This site on a bacterial restriction endonuclease asks a binder to cover aromatic and aliphatic side chains while accommodating the acidic and basic ones scattered among them. Burying the nonpolar surface of its strands and loops is favorable, but shielding a neighboring charge from water is costly unless the binder supplies a polar partner.

Target sequence: MLRIDTVLTNQELMDVFKCGNAGGMRRSKKTNSLVLIFDHTKHLYDDVWKGDTLHYTGMGAEGEQQLDFQQNKTLVESRTNGVKVHLFEVFEPKKYSYIGEVYLADEPYQEKQKDKNGLLRNVWIFPLKRK

Starting nanobody (VHH) sequence: QVQLQESGGGLVQAGGSLRLSCAASGNTSGISFMGWYRQAPGKEREFVAGILNGNIFYADSVKGRFTISRDNAKNTVYLQMNSLKPEDTAVYYCAAFVSVEFYRYWGQGTQVTVSS

Predicted complex (target, then binder):
């Protein structure tokens, strides 16, 4: 069992969760889990912390995000399908700090954010709390 | 509830030094993270340095110039900023994370201005 505030390398994270080596939302069917990465080094929407709730932006770097796309769908369905969701924060490259197991505490909602090209588009926001 | 009080900002010439302090008060027993972010005019807030249960992190832009430390008895975090550059000009915000509550607290910010 991974302890809160443990710092892992990317390889250690992959060994624990049996997930891929990149991306902010990493699905593992082998461990039936979803790993979420909040990476401060990549200028993520870090003002999404609102008290005890992390408002996490979904997948899709360009154009309108879709709620039923890949791990966005996994996160929505995690409320009912037994997929465990784990949150890491990255303050320094290659160092993944375990924040804990989280759950989708409220309905996803949309807001406008700039995409990677600076163009406004709708993104999906997932309100997450600690399990 | 945690309150954060920052101090130590000001005007300094390039190459100079400043030391920022942030004291936490209130229900501080659960604080696992204390650190600093900064926001320059027209830019997004960015991480500078932090301590998570003894693990120290620095943004690449400040490594080797800034040193973060924490006095657990005083619930105070310090940021020693050396070899300051005009690019370090920003409002510096103290942040504290209480992991058992899954909650992040912010200070009001202190201005650091580095003139050339």
């Amino acid at each position: 069992m991974l302890r809160i505030d443990t710092v892992l390398t990317n390889q250690e994270l992959m060994d624990v969760f049996k997930c891929g080596n990149a991306g902010g939302m990493r699905r593992s069917k082998k461990t039936n889990s979803l790993v979420l990465i909040f990476d401060h080094t990549k200028h993520l929407y870090d003002d999404v912390w609102k008290g005890d709730t992390l408002h996490y932006t979904g997948m899709g770097a360009e154009g309108e995000q879709q709620l039923d796309f890949q791990q966005n769908k996994t996160l929505v369905e995690s409320r009912t399908n037994g997929v465990k969701v784990h949150l890491f924060e990255v303050f320094e490259p290659k160092k993944y700090s375990y924040i804990g197991e989280v759950y989708l505490a409220d309905e996803p909602y949309q807001e406008k954010q700039k995409d990677k090209n600076g163009l406004l588009r709708n993104v999906w926001i997932f309100p997450l709390k600690r399990k | 509830q945690v309150q954060l009080q920052e101090s130590g900002g000001g005007l300094v010439q390039a190459g100079g030094s400043l030391r920022l302090s942030c004291a936490a008060s209130g229900n501080t027993s659960g604080i696992s993270f204390m650190g600093w972010y900064r926001q320059a005019p027209g830019k997004e807030r960015e991480f500078v340095a932090g301590i998570l249960n003894g693990n120290i992190f620095y943004a690449d832009s400040v490594k080797g110039r800034f040193t973060i430390s924490r006095d657990n008895a005083k619930n105070t975090v310090y940021l020693q900023m050396n070899s300051l550059k005009p690019e370090d000009t920003a409002v510096y915000y103290c942040a504290a994370f209480v992991s058992v509550e899954f909650y992040r607290y912010w200070g009001q910010g202190t201005q650091v201005t580095v003139s050339s």

Residues are numbered sequentially along each chain, without an antibody numbering scheme. All structures and binding outcomes described here are computational predictions, and none has been measured.

In the starting model, binder Phe33 (CDR1), Phe47 (framework) and Phe57 (CDR2) gather around target Phe91. CDR2 also meets target Asp5 and Val7, while CDR3 covers target Trp49, Ile99 and Arg130. Each round modifies the best design so far, called the baseline, and is compared with it. Substitutions always refer to the binder.

## Round 1: N55Y

N55Y, in CDR2, is predicted to be neutral. Tyrosine rests against target Val7 just as asparagine does, and the larger ring finds no additional partner. The starting design remains the baseline.

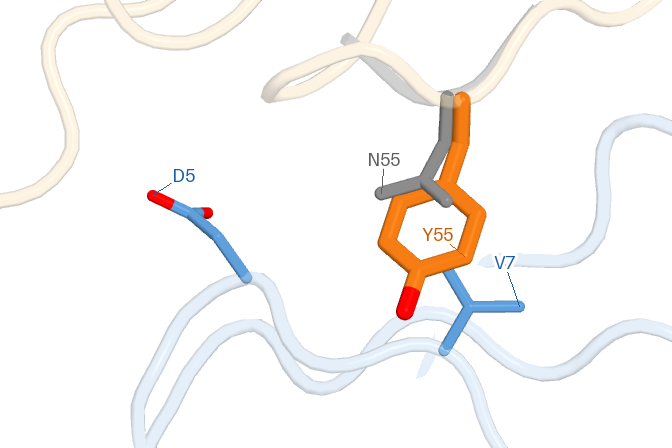
N55Y is shown near target Asp5 and Val7, with the old side chain in gray, the new one in orange and target residues in blue. Each close-up shows one of several predicted models, with close polar atoms joined by dashes; the text counts only contacts that most of the models share.

## Round 2: S32D+F57E+S99N

With S32D+F57E+S99N, predicted binding is much weaker. In the baseline, binder Ser32 grazes target Asp5, Phe57 lies against target Phe91, Glu92 and Lys95, and the Ser99 backbone hydrogen-bonds to target Arg130. The variant cannot be placed reliably and is dropped. New carboxylates near two acidic target residues may be repelled, but the three effects cannot be separated.

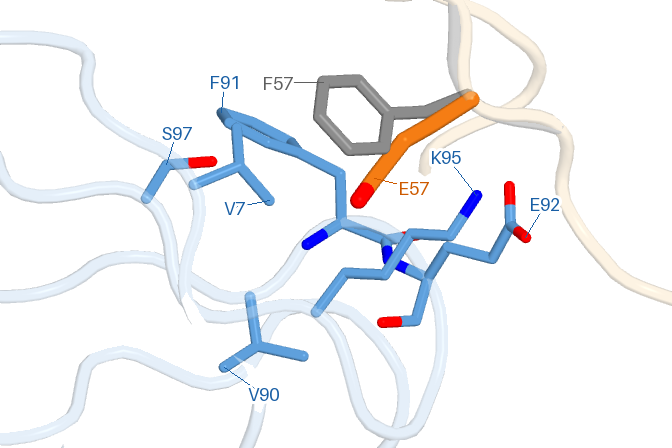
F57E is overlaid on the baseline pose near target Phe91, Glu92 and Lys95.

## Round 3: F33R+F57Y

F33R+F57Y is predicted to be strongly deleterious. Both original phenylalanines contact target Phe91, and the variant has no dependable bound structure. Introducing a charged arginine into this aromatic cluster is a plausible cause, although the pair does not isolate it. Neither substitution is kept.

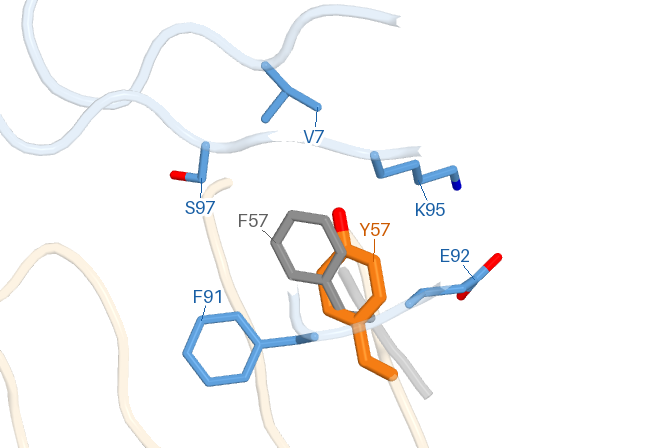
F57Y is shown with target Val7, Phe91, Glu92 and Lys95.

## Round 4: N53S+N55Y+Y103Q

The N53S+N55Y+Y103Q variant is predicted to bind more tightly. In CDR2, Ser53 preserves the hydrogen bond to target Asp5, and Tyr55 stays on target Val7. In CDR3, where Tyr103 leans on target Gly51 and Asp52, Gln103 hydrogen-bonds to the Asp52 backbone. Binder Phe102 also gains contact with that aspartate.

The added hydrogen bond may help, and N55Y alone is neutral in round 1, but the credit cannot be assigned to one substitution. All three enter the baseline.

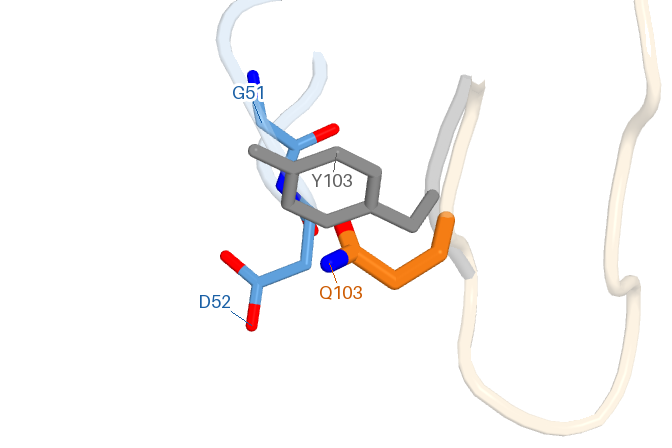
Y103Q is shown beside target Gly51 and Asp52.

## Round 5: R104F

R104F greatly reduces predicted binding. Arg104, in CDR3, forms a salt bridge with target Glu89, hydrogen-bonds to target Tyr45 and lies against target Trp49. Phenylalanine keeps the tryptophan contact and gains a backbone hydrogen bond with target Gly51, but loses both polar side-chain interactions. This suggests that nonpolar contact is insufficient here and that Glu89 needs a polar partner. The baseline keeps Arg104.

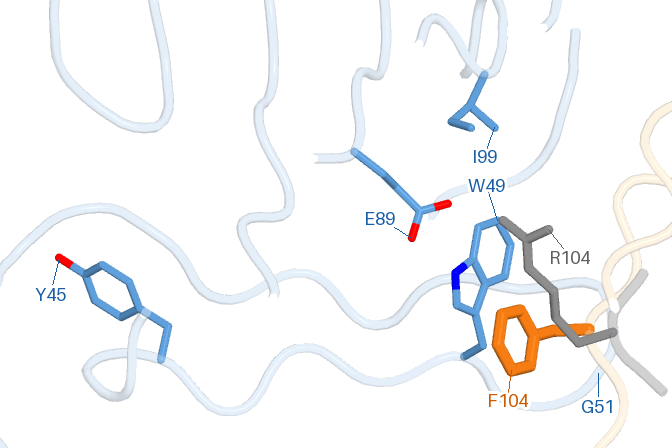
R104F is shown among target Tyr45, Trp49, Gly51 and Glu89.

## Round 6: Y55V+S99N

Predicted binding is stronger with Y55V+S99N. In CDR3, Ser99 hydrogen-bonds to target Asp5, whereas Asn99 touches target Ile4 and hydrogen-bonds to both target Arg130 and the backbone of target Ile99. Binder Val55 makes lighter contact with target Val7 than tyrosine does. Elsewhere, the binder's backbone gains a hydrogen bond from Phe102 to target Trp49 and loses one from Val100 to target Arg130.

An amide can donate and accept hydrogen bonds at once, which may explain the gain, though neither substitution is tested alone. Both are carried forward.

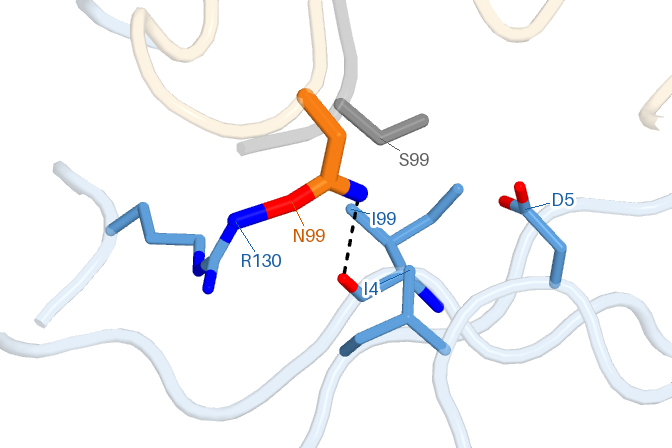
S99N is shown with target Ile4, Asp5, Ile99 and Arg130.

## Round 7: V55G

The V55G variant is predicted to bind far more weakly. Binder Val55 only brushes target Val7, so lost contact hardly explains why no reliable complex emerges. Since asparagine, tyrosine and valine are all accommodated, glycine may make CDR2 too flexible. Val55 stays.

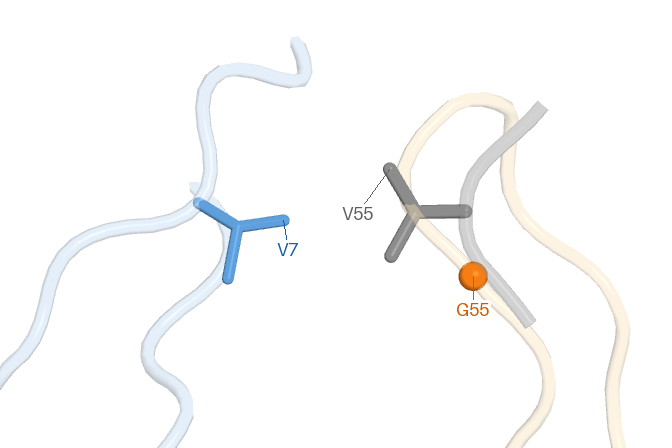
V55G is shown next to target Val7.

## Round 8: F33S

F33S is predicted to be highly deleterious. Binder Phe33 sits against target Phe91, while serine makes no persistent target contact. Hydrogen bonds also disappear between binder Tyr37 and target His40 and between binder Gln103 and target Asp52. The ring therefore seems to help seat the wider interface, and it is retained.

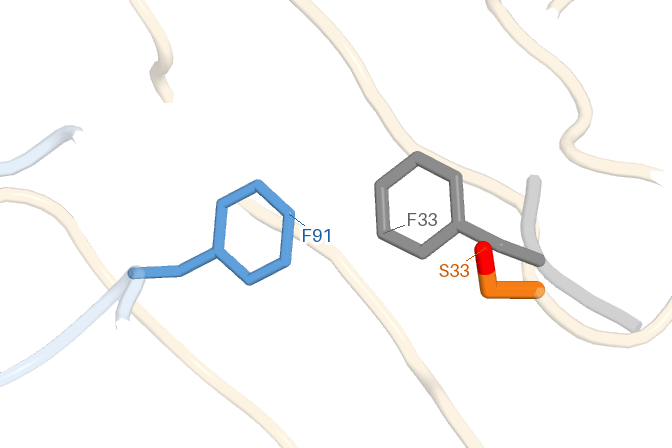
F33S is shown next to target Phe91.

## Round 9: F57Y+N99S+Q103R

F57Y+N99S+Q103R is far inferior by the score. Binder Arg103 gains a salt bridge with target Asp52 in place of the hydrogen bond to its backbone. However, Ser99 gives up target Ile4 and Ile99, Tyr57 loses target Lys95, and binder Leu52 and Ser53 leave target Asp5. The new charge pair apparently cannot offset these scattered losses, and the baseline stands.

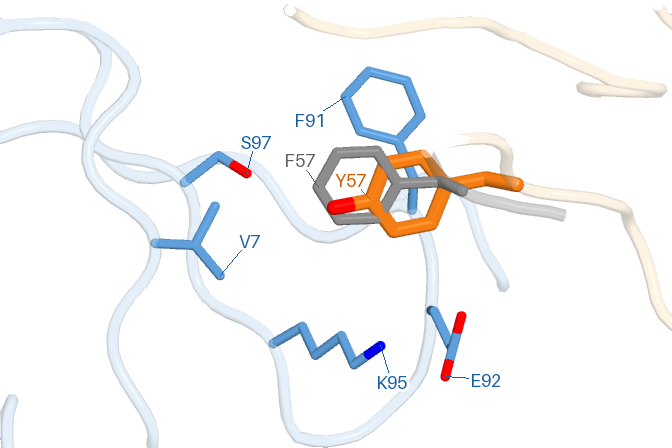
F57Y is shown near target Phe91, Glu92, Lys95 and Ser97.

## Round 10: F33A+L52V+F102N

Predicted binding is sharply reduced by F33A+L52V+F102N. In the baseline, binder Phe102 nestles among target Trp49, Leu54, Leu87, Ile99, Val102, Lys129 and Arg130. A small polar asparagine is probably a poor match for this largely hydrophobic pocket, but the other substitutions also shorten side chains that touch target Phe91 and Asp5. The variant's placement is uncertain, and it is discarded.

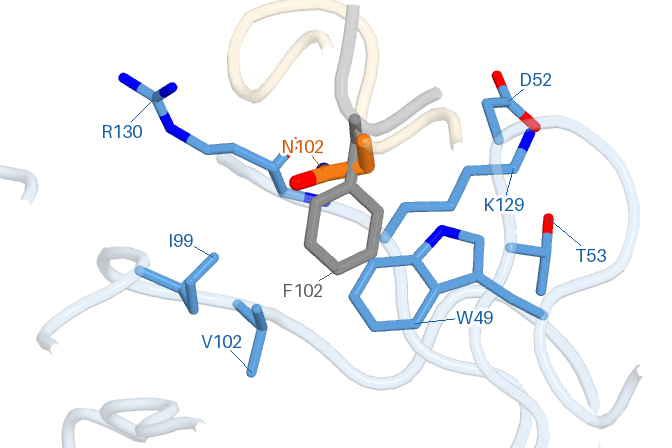
F102N is overlaid on the baseline pose among target Trp49, Ile99, Val102, Lys129 and Arg130.

## Round 11: L52H+Q103N

L52H+Q103N makes predicted binding much weaker. The binder shifts: whereas Leu52 contacts target Asp5, His52 hydrogen-bonds to target Trp49 and Glu89 and touches target Phe91. The shorter Asn103 has no stable contact, and binder Ser53 loses target Asp5. The new bonds seem to come at the expense of the existing arrangement, and neither substitution is adopted.

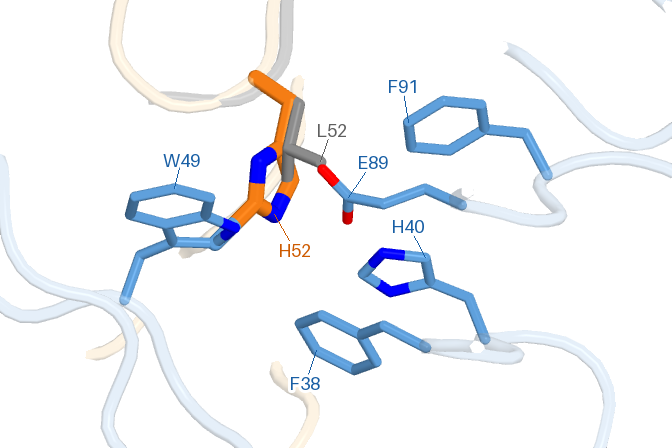
L52H is shown near target Trp49, Glu89 and Phe91, with the old binder overlaid on the new pose.

## Round 12: F33L+L52G+R104F

F33L+L52G+R104F is predicted to be severely deleterious. The original residues engage target Phe91, Asp5, and Trp49 with Glu89, respectively, and no trustworthy complex is obtained without them. R104F is already unfavorable alone in round 5, although the other two may add to the loss. The baseline is unchanged.

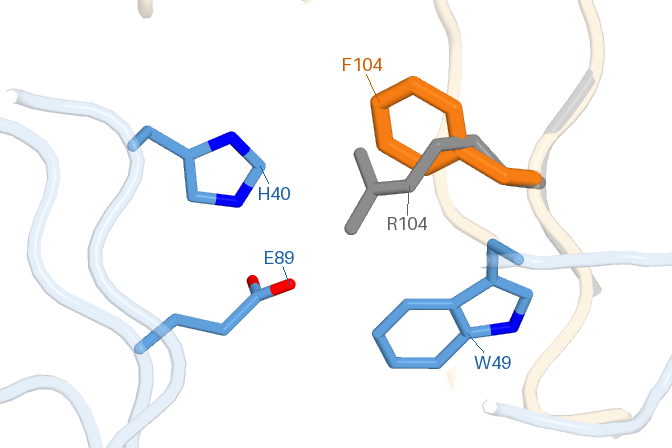
R104F is overlaid on the baseline pose near target His40, Trp49 and Glu89.

## Round 13: L52R+N99R

The L52R+N99R variant is predicted to bind much more weakly. It replaces the leucine on target Asp5 and the asparagine linking target Ile99 and Arg130, and its bound position is unresolved. Binder Arg99 could crowd that site or repel target Arg130, but its share of the effect is unknown. The pair is set aside.

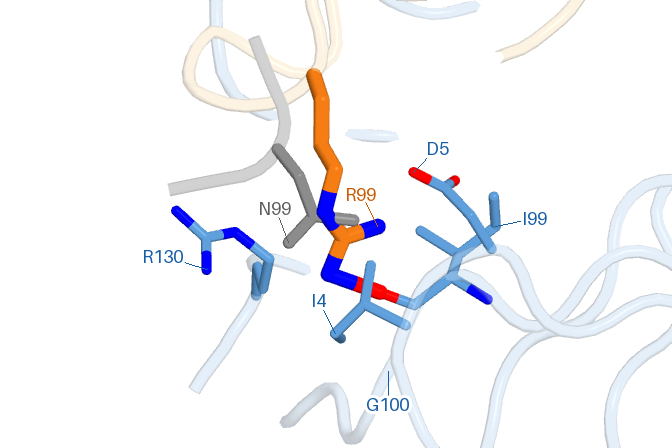
N99R is shown with target Ile4, Asp5, Ile99 and Arg130.

## Round 14: F57Y+V100Q

With F57Y+V100Q, predicted binding is greatly reduced. Binder Phe57 covers the target loop containing Phe91, while Val100 in CDR3 only skims target Arg130. The variant yields no reliable arrangement, and the old contacts offer little explanation. Neither substitution is kept.

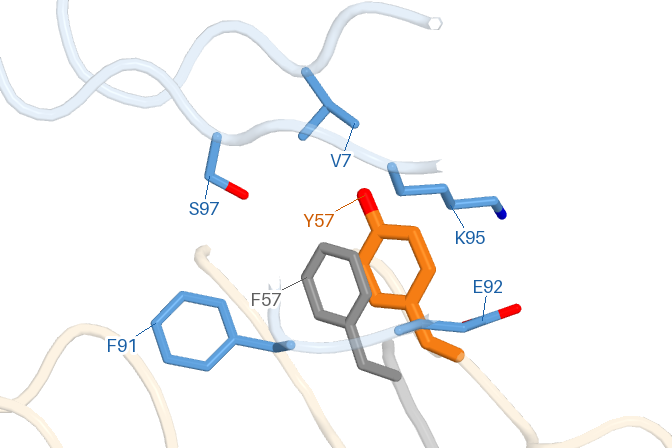
F57Y is shown beside target Val7, Phe91, Glu92 and Lys95.

## Round 15: F57Y

F57Y alone leaves predicted binding essentially unchanged. Tyrosine keeps contact with target Phe91 and Glu92 but not Lys95, and binder Tyr58 and Lys63 lose their hydrogen bond and salt bridge to target Glu92 at little apparent cost. The losses in rounds 9 and 14, on this same baseline, thus probably arise from the accompanying substitutions or their combination with Tyr57. Phe57 remains.

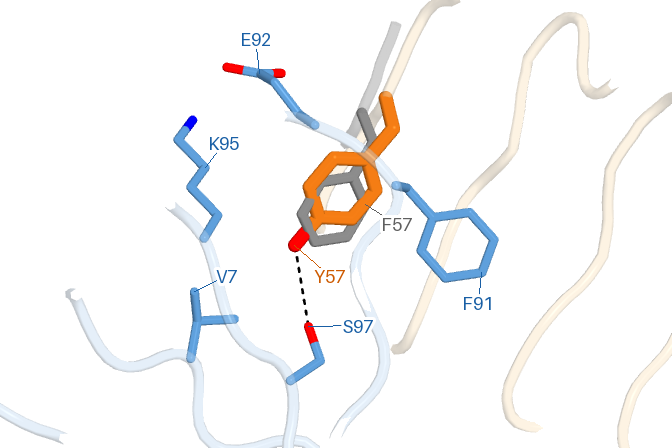
F57Y is shown with target Phe91, Glu92 and Lys95.

## Round 16: E101I+F102Y

E101I+F102Y is predicted to be strongly deleterious. Binder Glu101 has only marginal contact with target Asp52, whereas Phe102 fills the hydrophobic pocket. The variant cannot be positioned with confidence and is dropped. Burying a hydroxyl may be costly, though replacing the glutamate could also disturb CDR3.

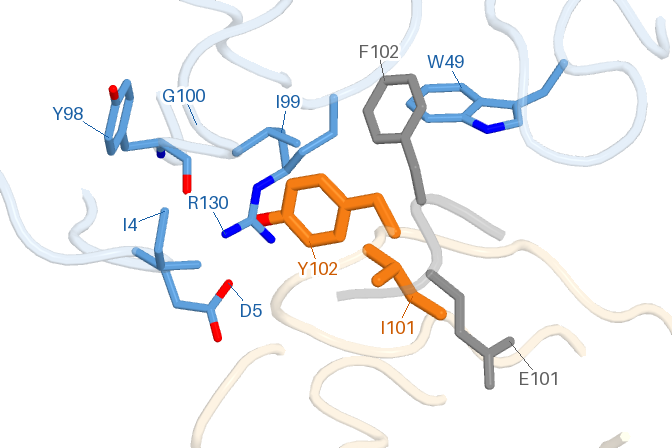
E101I+F102Y is overlaid on the baseline pose near target Ile4, Trp49, Ile99 and Arg130.

## Round 17: F33L+L52I

Predicted binding is far weaker with F33L+L52I. Leu33 still touches target Phe91, and Ile52 moves to that ring from target Asp5. Binder Tyr37 and Ser53 lose their hydrogen bonds to target His40 and Asp5, respectively. Both replacements are hydrophobic, so shape appears to matter at one or both positions. The baseline stands.

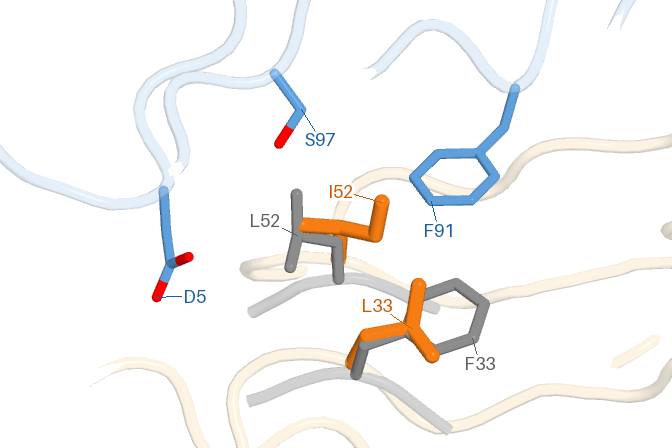
F33L+L52I is shown with target Asp5, Phe91 and Ser97.

## Round 18: R104Y

R104Y is predicted to be beneficial. Tyrosine retains contact with target Trp49, lies against target Glu89 and replaces the salt bridge to it with a hydrogen bond. Binder Phe57 gains target Val7, although Ser53 and Gln103 lose their hydrogen bonds to target Asp5 and Asp52.

The contrast with phenylalanine in round 5, albeit on an earlier baseline, points to the hydroxyl: Glu89 seems to need a hydrogen-bond donor, which need not be charged. Tyr104 joins the baseline.

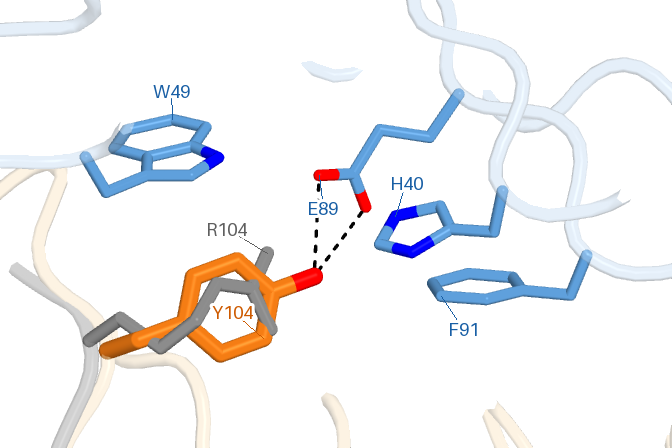
R104Y is shown among target His40, Trp49, Glu89 and Phe91.

## The resulting design and the target's preferences

The best design overall carries N53S+N55V+S99N+Y103Q+R104Y. Its predicted binding is much stronger than that of the starting nanobody, and its interface is modelled with confidence.

Final sequence: QVQLQESGGGLVQAGGSLRLSCAASGNTSGISFMGWYRQAPGKEREFVAGILSGVIFYADSVKGRFTISRDNAKNTVYLQMNSLKPEDTAVYYCAAFVNVEFQYYWGQGTQVTVSS

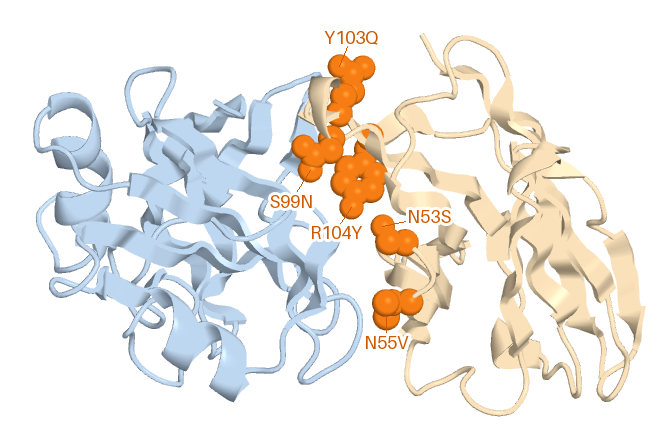
The final complex is shown with the target in pale blue, the binder in pale orange and side chains that differ from the start as orange spheres.

The predictions favor a binder with two aromatic anchors. Binder Phe33, Phe47 and Phe57 surround target Phe91, with tyrosine tolerated at 57 as a single substitution. In CDR3, Phe97 covers target Trp49 and Ile99, and Phe102 fills the adjoining pocket, although position 102 is varied only in combination.

Around these anchors, the predictions favor neutral hydrogen-bonding side chains: tyrosine at 104 for target Trp49 and Glu89, and asparagine at 99 for target Arg130 and the Ile99 backbone. Support for Asn99, Ser53 and Gln103 comes from grouped substitutions, and the latter two lose their hydrogen bonds in the final model. Leucine remains the preferred residue at binder position 52, also on combined evidence.

The clearest things to avoid in the binder are serine at 33, glycine at 55 and a ring with no hydrogen-bond donor at 104. Less directly, the predictions disfavor polar groups at 102, arginine at 99 and added acidic residues facing target Asp5 or Glu92.